User: What is the target, and where does the binder sit?

Target: MSYENILLAVDTLVRSPAVDYYLIGITRDVKGRRASYNSKAIGCKLFYILETDLDADSAIEMEERLFNEVTSNKQRLLYKKYNTLKRDNSHRASFGGRKGEDSNYSVYMAVWVKED

Starting nanobody: DVQLVESGGGLVQAGGSLGLSCAASGTIFKYGQMGWYRQAPGKQREMVATSRGESRIDYADSAKGRFTISRDNAKNTVYLQMNSLKPEDTAVYYCNYVRLGPSGGIENYWGQGTQVTVSS

Predicted structure:
């Protein structure tokens, strides 16, 4: 999926009134990462895979590019709904370390829905 | 990093009330779980109450109906109002915050604890 199509999908989802917060990250372990976000203590309801089968450099570049774009304008819903901890500290969800092979990275979007 | 500081502990007679507070120094995410745990001498630390967001509240059976957790995200503070206290509520009470850390994975932050002693 091209960067532009990924960004369009993210923007489309974020416009939904049901979405409270979101973030974008990368992982080589989709199952484990989904389980961590879905855990009771983290409470993330939705977990979308936006891209698969990236090498490490491409995944890191994609995460950085998407993060910079969605946080670039404080007036946009993309900014306002981005996870406040990561947004306000300029931290990408996955930055800071990776191990293993240079491939099999996925780009994901984790979504917190509004509580009723 | 997040640092948690509890306050409000003390000595109270059975049937009395205490309010605990826990201030966090650092950014707190609305959906990150905060909570109160307690540990009595010779026992394992146990959950008392947790809050994720404003509406996802869980209580231990021993706390239901007597304790109320609340949260002020603007002040980065979580509270535990304890009413109808019993001697078996005597413990060190710990504040907890759970988040996804900068390197990925789940991180737990704990305060130093505040002593609650309920005399009969």
């Amino acid at each position: 999926m091209s960067y532009e199509n990924i960004l369009l999908a993210v923007d489309t989802l974020v416009r939904s009134p049901a979405v409270d917060y979101y973030l974008i990250g990368i992982t080589r372990d989709v199952k484990g990462r989904r389980a961590s976000y879905n855990s009771k203590a983290i409470g993330c309801k939705l977990f979308y895979i936006l891209e698969t089968d990236l090498d490490a450099d491409s995944a890191i570049e994609m995460e950085e590019r998407l993060f910079n774009e969605v946080t670039s304008n404080k007036q946009r819903l993309l900014y306002k709904k981005y996870n406040t901890l990561k947004r306000d500290n300029s931290h990408r969800a996955s930055f800071g370390g990776r191990k293993g092979e240079d491939s099999n990275y996925s780009v994901y979007m984790a979504v917190w829905v509004k509580e009723d | 990093d997040v640092q948690l500081v509890e306050s409000g502990g003390g000595l109270v007679q059975a049937g009395g009330s205490l309010g605990l507070s826990c201030a966090a120094s650092g950014t707190i995410f609305k959906y990150g779980q905060m909570g109160w745990y307690r540990q009595a001498p010779g026992k394992q630390r146990e959950m008392v109450a947790t809050s994720r967001g404003e509406s996802r509240i869980d209580y231990a059976d021993s706390a239901k109906g007597r304790f109320t957790i609340s949260r002020d995200n603007a002040k980065n503070t979580v509270y535990l109002q304890m009413n109808s206290l019993k001697p078996e509520d005597t413990a060190v009470y710990y504040c907890n915050y759970v988040r996804l850390g900068p390197s990925g994975g789940i991180e737990n932050y704990w305060g130093q604890g505040t002593q609650v002693t309920v005399s009969s």

Reply: It is a GIY-YIG nuclease family protein from Neisseriaceae. The site includes target strand residues Asp20, Tyr21 and Trp112, helical Tyr37 and Leu85, and loop residues Ala41, Ile42, Asn83 and Glu115. Numbering is sequential along each chain. All structures and binding changes are computed predictions, not measurements.

User: Binder Lys30 packs against target Tyr21 and pairs with Asp20, while binder Asp58 pairs with target Lys40. Could K30Q/D58E weaken the interaction?

Reply: Unlikely; predicted binding stays similar, so the starting design remains the parent. In a shifted pose, Gln30 loses its salt bridge and Glu58 keeps one. New contacts elsewhere may compensate.

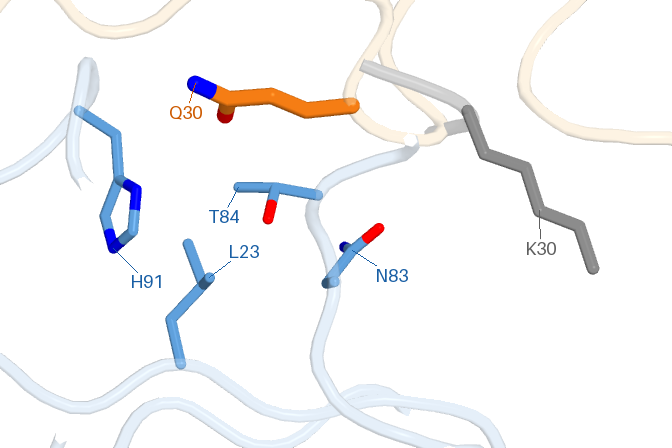
K30Q near target Asn83 and Thr84, with the old binder overlaid on the new pose (old side chain gray, new orange, target blue). Dashes in these pictures mark polar contacts in a single prediction; the description keeps to bonds found in a majority of the models.

User: Binder Phe29 rests against target Tyr21, Asn83 and Trp112, and Leu100 against target Tyr37. Does F29Y/L100F favour or disfavour binding?

Reply: It is predicted to disfavour binding. No reliable pose emerges, so contacts cannot explain why.

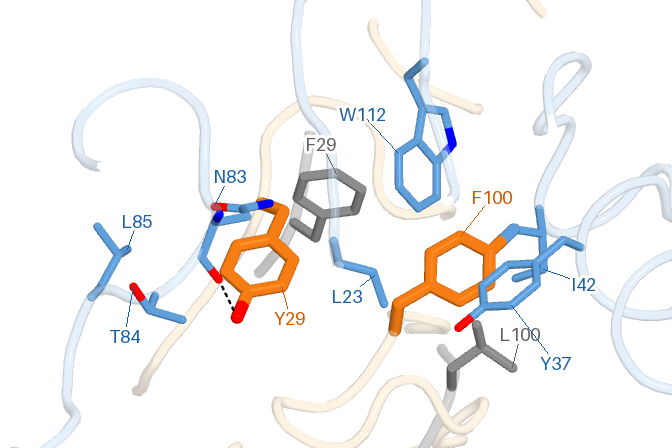
F29Y/L100F with target Tyr37, Asn83 and Trp112.

User: Binder Ile106 grazes target Ser39. With Phe29 replaced again, does F29Y/I106R give better predicted affinity than the parent?

Reply: No, poorer predicted affinity, and the pose is uncertain. Both Tyr29 mutants lose ground, hinting that the added hydroxyl fits badly, though neither isolates it.

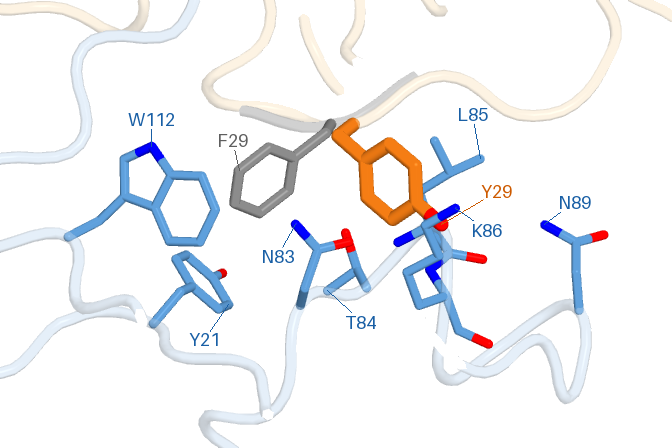
F29Y overlaid on the parent's pose, near target Tyr21, Asn83 and Trp112.

User: Binder Gly32 hardly reaches target Ala41. Can you tell me whether G32Y/I106V damages the interface?

Reply: No, predicted binding benefits greatly, and this becomes the parent. Tyr32 nestles against target Ile42, Leu85 and Trp112, while Val106 still just grazes target Ser39. The ring plausibly covers hydrophobic surface that glycine leaves bare, although the two substitutions are not separated.

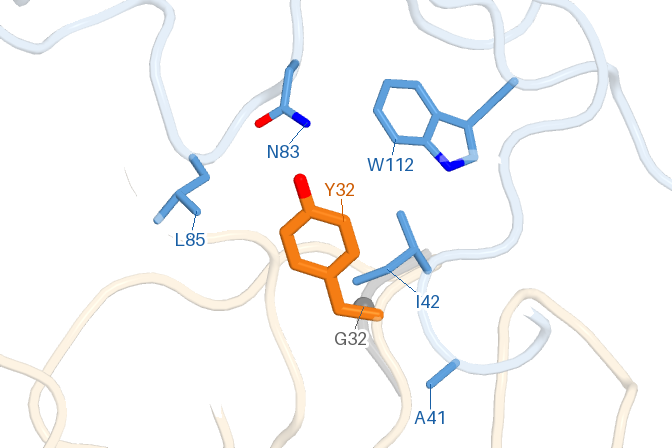
G32Y among target Ile42, Leu85 and Trp112.

User: Binder Arg99 brushes target Ile42 and Leu85, where binder Tyr32 sits. How does Y32G/R99G alter recognition?

Reply: Modelled recognition worsens. The pose moves and both glycines make only glancing contact, so lost hydrophobic packing is a likely cause.

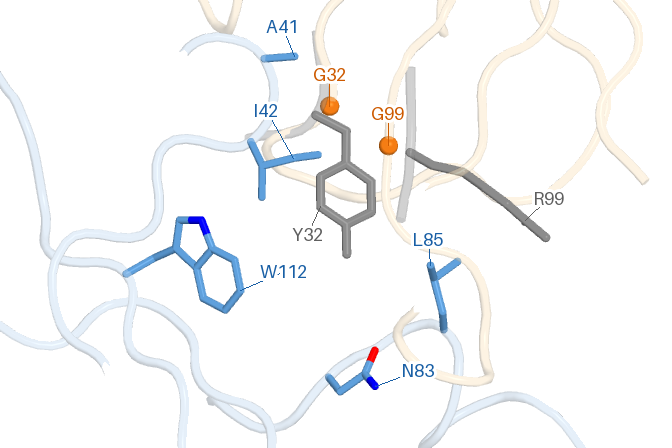
Y32G/R99G beside target Ile42, Leu85 and Trp112.

User: Binder Tyr31 lies against target Asp20, Tyr21, Trp112 and Glu115, hydrogen bonding to Asp20 and the Val113 backbone. Does Y31M/Y32L, replacing it and its neighbour, hurt binding?

Reply: Yes, it is expected to hurt severely. The mutant cannot be placed reliably, but these side chains presumably replace neither the flat rings nor their hydroxyls.

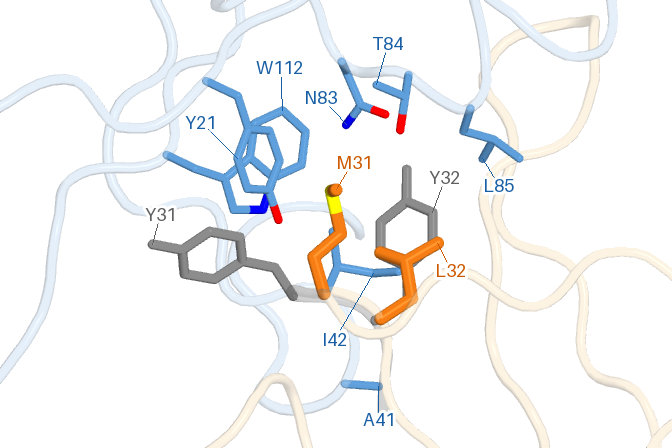
Y31M/Y32L with target Tyr21, Ile42, Leu85 and Trp112.

User: Binder Tyr97 has no lasting contact, and Ser103 skims target Arg33 and Phe95. Could Y97D/S103D weaken the interaction?

Reply: Unlikely; it is predicted to strengthen it, and both substitutions join the parent. Asp97 makes no stable contact and Asp103 only skims target Arg33, while binder Thr27 and Arg99 gain packing on target Thr84 and Leu85, respectively. Charge attraction to Arg33 may help, but the contacts leave the cause open.

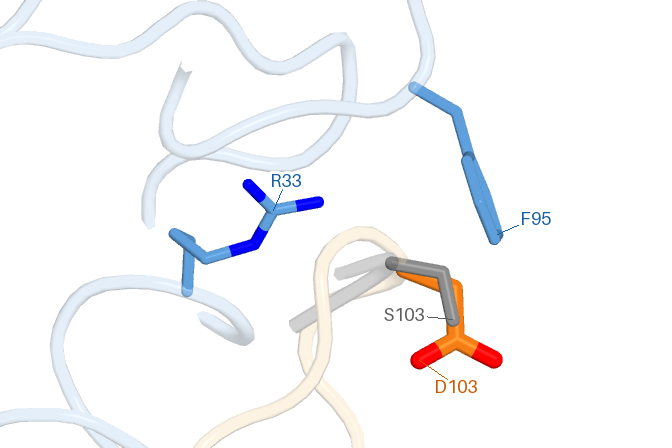
S103D near target Arg33 and Phe95.

User: Binder Glu54 hydrogen bonds through its backbone to target Glu115, despite their like charges. Does E54D/D103S, which also removes the acid near target Arg33, favour or disfavour binding?

Reply: The prediction is that it disfavours binding. Asp54 behaves like Glu54, Ser103 gains a backbone hydrogen bond to target Arg33, and binder Gly104 loses one to target Ser36. Losing Asp103's charge may matter.

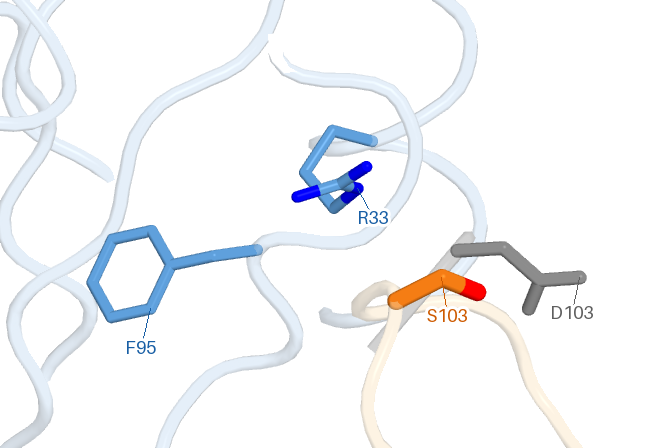
D103S near target Arg33 and Phe95.

User: Binder Gln33 touches target Ala41, and their backbones hydrogen bond. Does Q33L/E54T give better predicted affinity than the parent?

Reply: No, computed affinity is poorer. Leu33 keeps those contacts and Thr54 hydrogen bonds to target Glu115 without the repulsion. Binder Ser55 loses its backbone bond to that glutamate, but the cause is unclear.

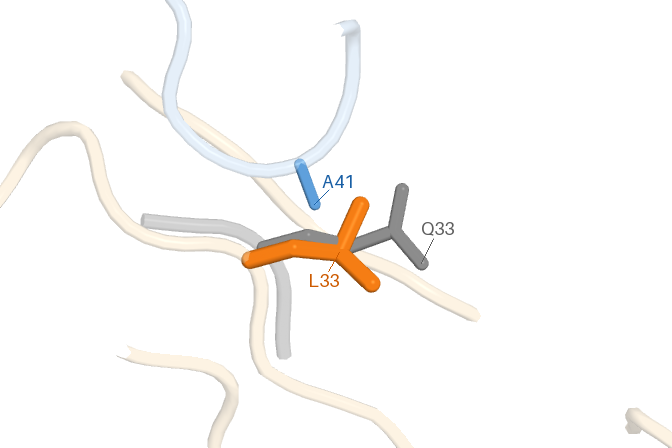
Q33L beside target Ala41.

User: Would F29S/E54Y, changing the binder residues at target Trp112 and Glu115, damage the interface?

Reply: Yes, predicted binding suffers greatly. Neither new residue holds a contact, the pose shifts, and binder Tyr31 lets go of target Asp20. Phe29's ring may help seat CDR1.

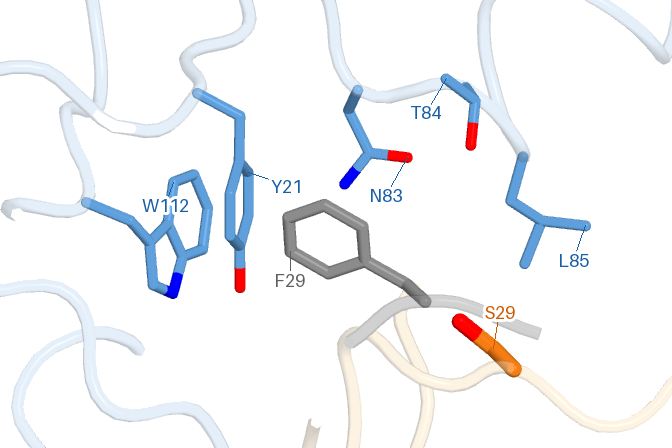
F29S with target Tyr21, Asn83 and Trp112.

User: Binder Pro102 rests on target Ser94, and Tyr31 bonds to target Asp20. How does Y31F/P102L alter recognition?

Reply: Predicted recognition worsens sharply. In an altered pose, Phe31 has no stable contact and Leu102 only brushes the target around Ser94. The missing hydroxyl or a looser CDR3 could be responsible.

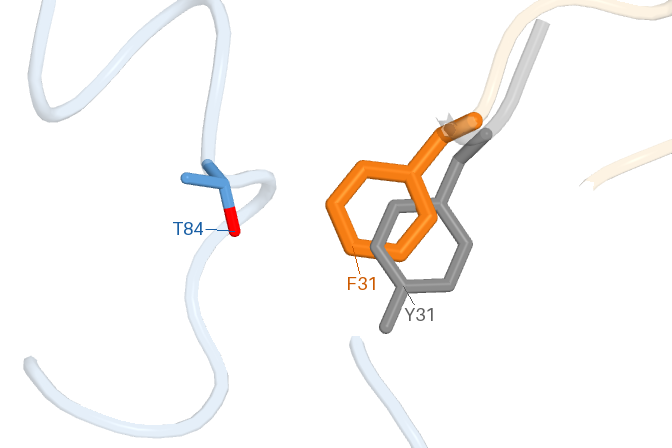
Y31F near target Thr84, with the old binder overlaid on the new pose.

User: In this parent, Tyr32 covers target Ile42 and Leu85 and hydrogen bonds to Asn83. Does Y32G/E54T hurt binding?

Reply: Yes, modelled binding falls steeply. Gly32 scarcely reaches target Ala41, and Thr54 disengages. The drop exceeds that of Q33L/E54T, which points towards the lost tyrosine.

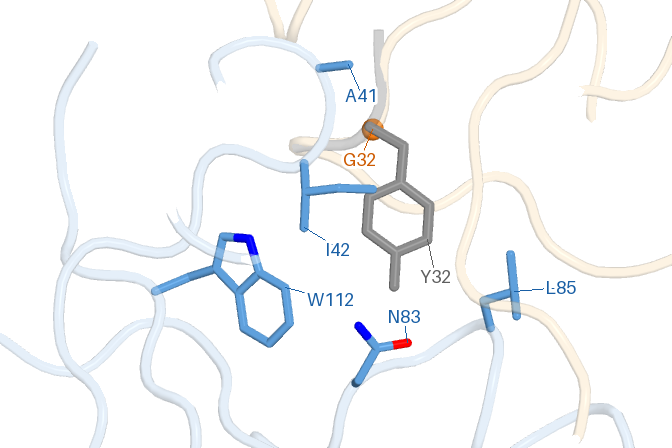
Y32G with target Ile42, Asn83 and Leu85.

User: Could Y31Q/Q33M, replacing the binder residues at target Asp20 and Ala41, weaken the interaction?

Reply: Yes, it is expected to weaken it. Met33 retains the backbone bond, but Gln31 keeps only the packing on target Tyr21. A flexible amide apparently cannot stand in for tyrosine.

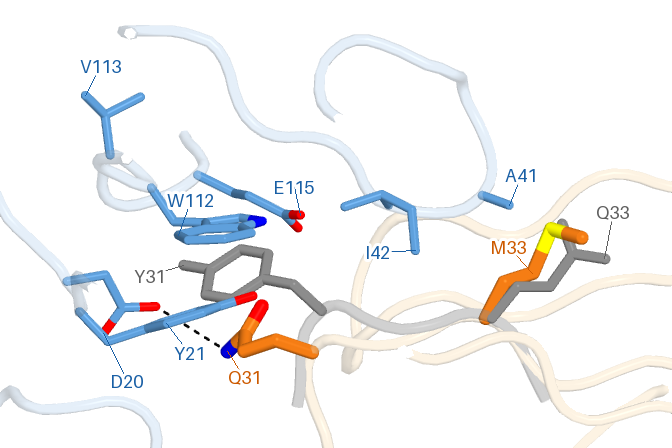
Y31Q/Q33M with target Asp20, Tyr21 and Ala41.

User: Binder Gly104's backbone bonds to target Ser36. With Tyr31 also replaced, does Y31S/G104D favour or disfavour binding?

Reply: It strongly disfavours predicted binding. The pose changes, and Ser31 touches only target Tyr21. Asp104 bonds to target Tyr37 and pairs with Lys86, but approaches the target's acidic Glu63. The new salt bridge evidently fails to offset the losses.

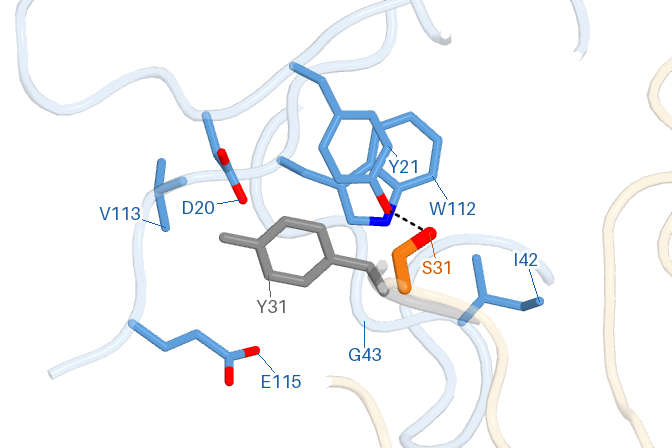
Y31S with target Asp20, Tyr21 and Trp112.

User: Binder Ser55's backbone bonds to target Glu115, and Phe29 meets target Tyr21 and Trp112. Does F29L/S55R improve predicted affinity?

Reply: No, predicted affinity is much poorer. Arg55 reaches target Asp116, while Leu29 merely grazes target Asn83 and Thr84. Hydrophobicity alone may not suffice at position 29.

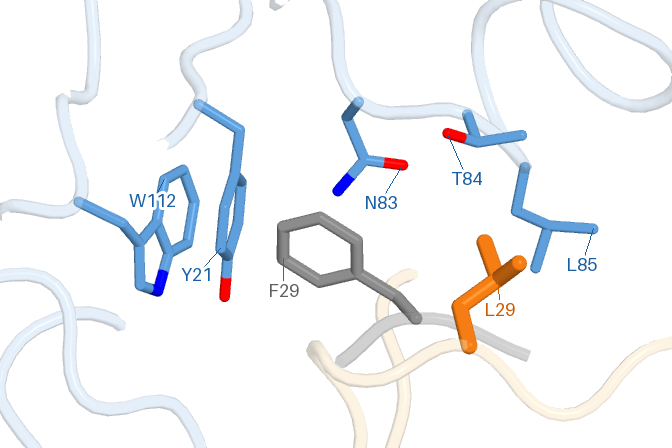
F29L with target Tyr21, Asn83 and Trp112.

User: Can you tell me whether Y31F/D103S, altering the binder at target Asp20 and Arg33, damages the interface?

Reply: Yes, binding is predicted to suffer greatly. Ser103's backbone bonds to target Arg33. Phe31 still meets target Tyr21 and Trp112 but loses the hydrogen bonds to Asp20 and Val113. Since E54D/D103S costs less, Tyr31's hydroxyl probably matters.

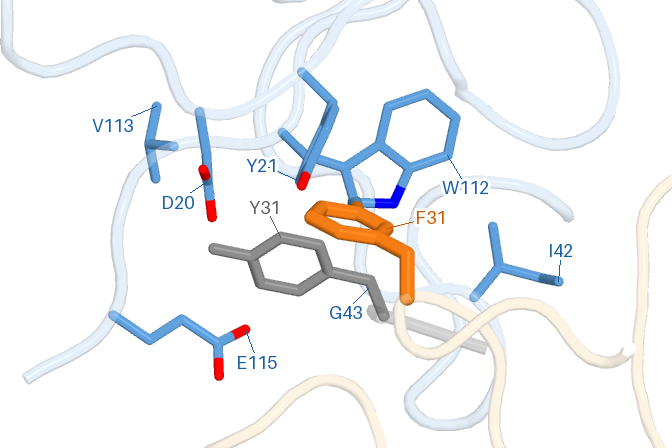
Y31F with target Asp20, Tyr21, Trp112 and Val113.

User: Binder Asn108 has no persistent contact, whereas Tyr32 covers target Ile42 and Leu85. Does Y32G/N108S hurt binding?

Reply: Yes, the predicted loss is large. Ser108 stays disengaged, Gly32 hardly meets target Ala41, and hydrogen bonds to target Val113 and Glu115 disappear. Every mutant removing Tyr32 declines, suggesting that it supports the wider interface.

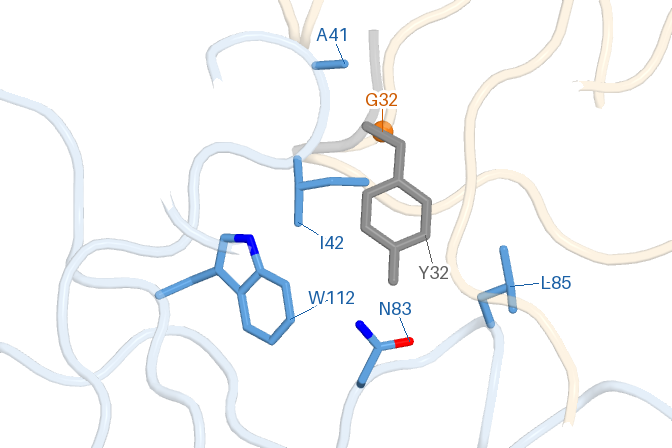
Y32G with target Ala41, Ile42 and Leu85.

User: Which design is best overall?

Reply: G32Y/Y97D/S103D/I106V, which has a confidently modelled interface and is predicted to bind far better than the start.

Its sequence: DVQLVESGGGLVQAGGSLGLSCAASGTIFKYYQMGWYRQAPGKQREMVATSRGESRIDYADSAKGRFTISRDNAKNTVYLQMNSLKPEDTAVYYCNDVRLGPDGGVENYWGQGTQVTVSS

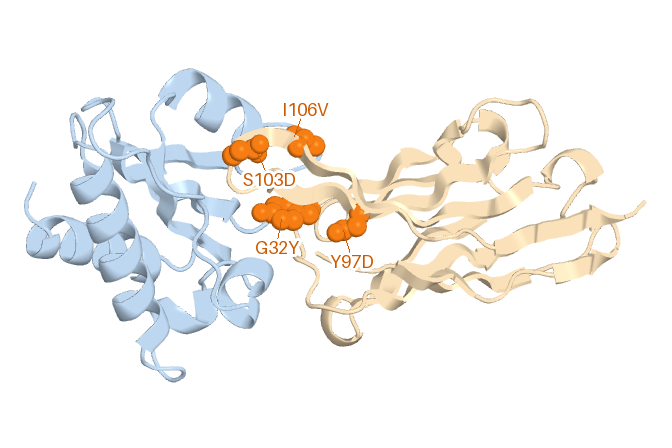
The final complex, with the target pale blue, the binder pale orange and the substituted side chains as orange spheres.

User: What does this target want from a binder?

Reply: The predictions favour an aromatic CDR1. Phe29 sits against target Tyr21 and Trp112, Tyr31 shares that surface and hydrogen bonds to target Asp20 and Val113, and Tyr32 covers target Ile42 and Leu85. Supporting contacts come from binder Leu100 on target Tyr37, and from backbone bonds linking binder Gln33 to target Ala41, and binder Glu54 and Ser55 to target Glu115. Aspartates at binder positions 97 and 103 are favoured as a pair.

The predictions disfavour removing any of those CDR1 rings, adding a hydroxyl at 29 or deleting it at 31. Because every mutant pairs substitutions, these single-position preferences remain inferences.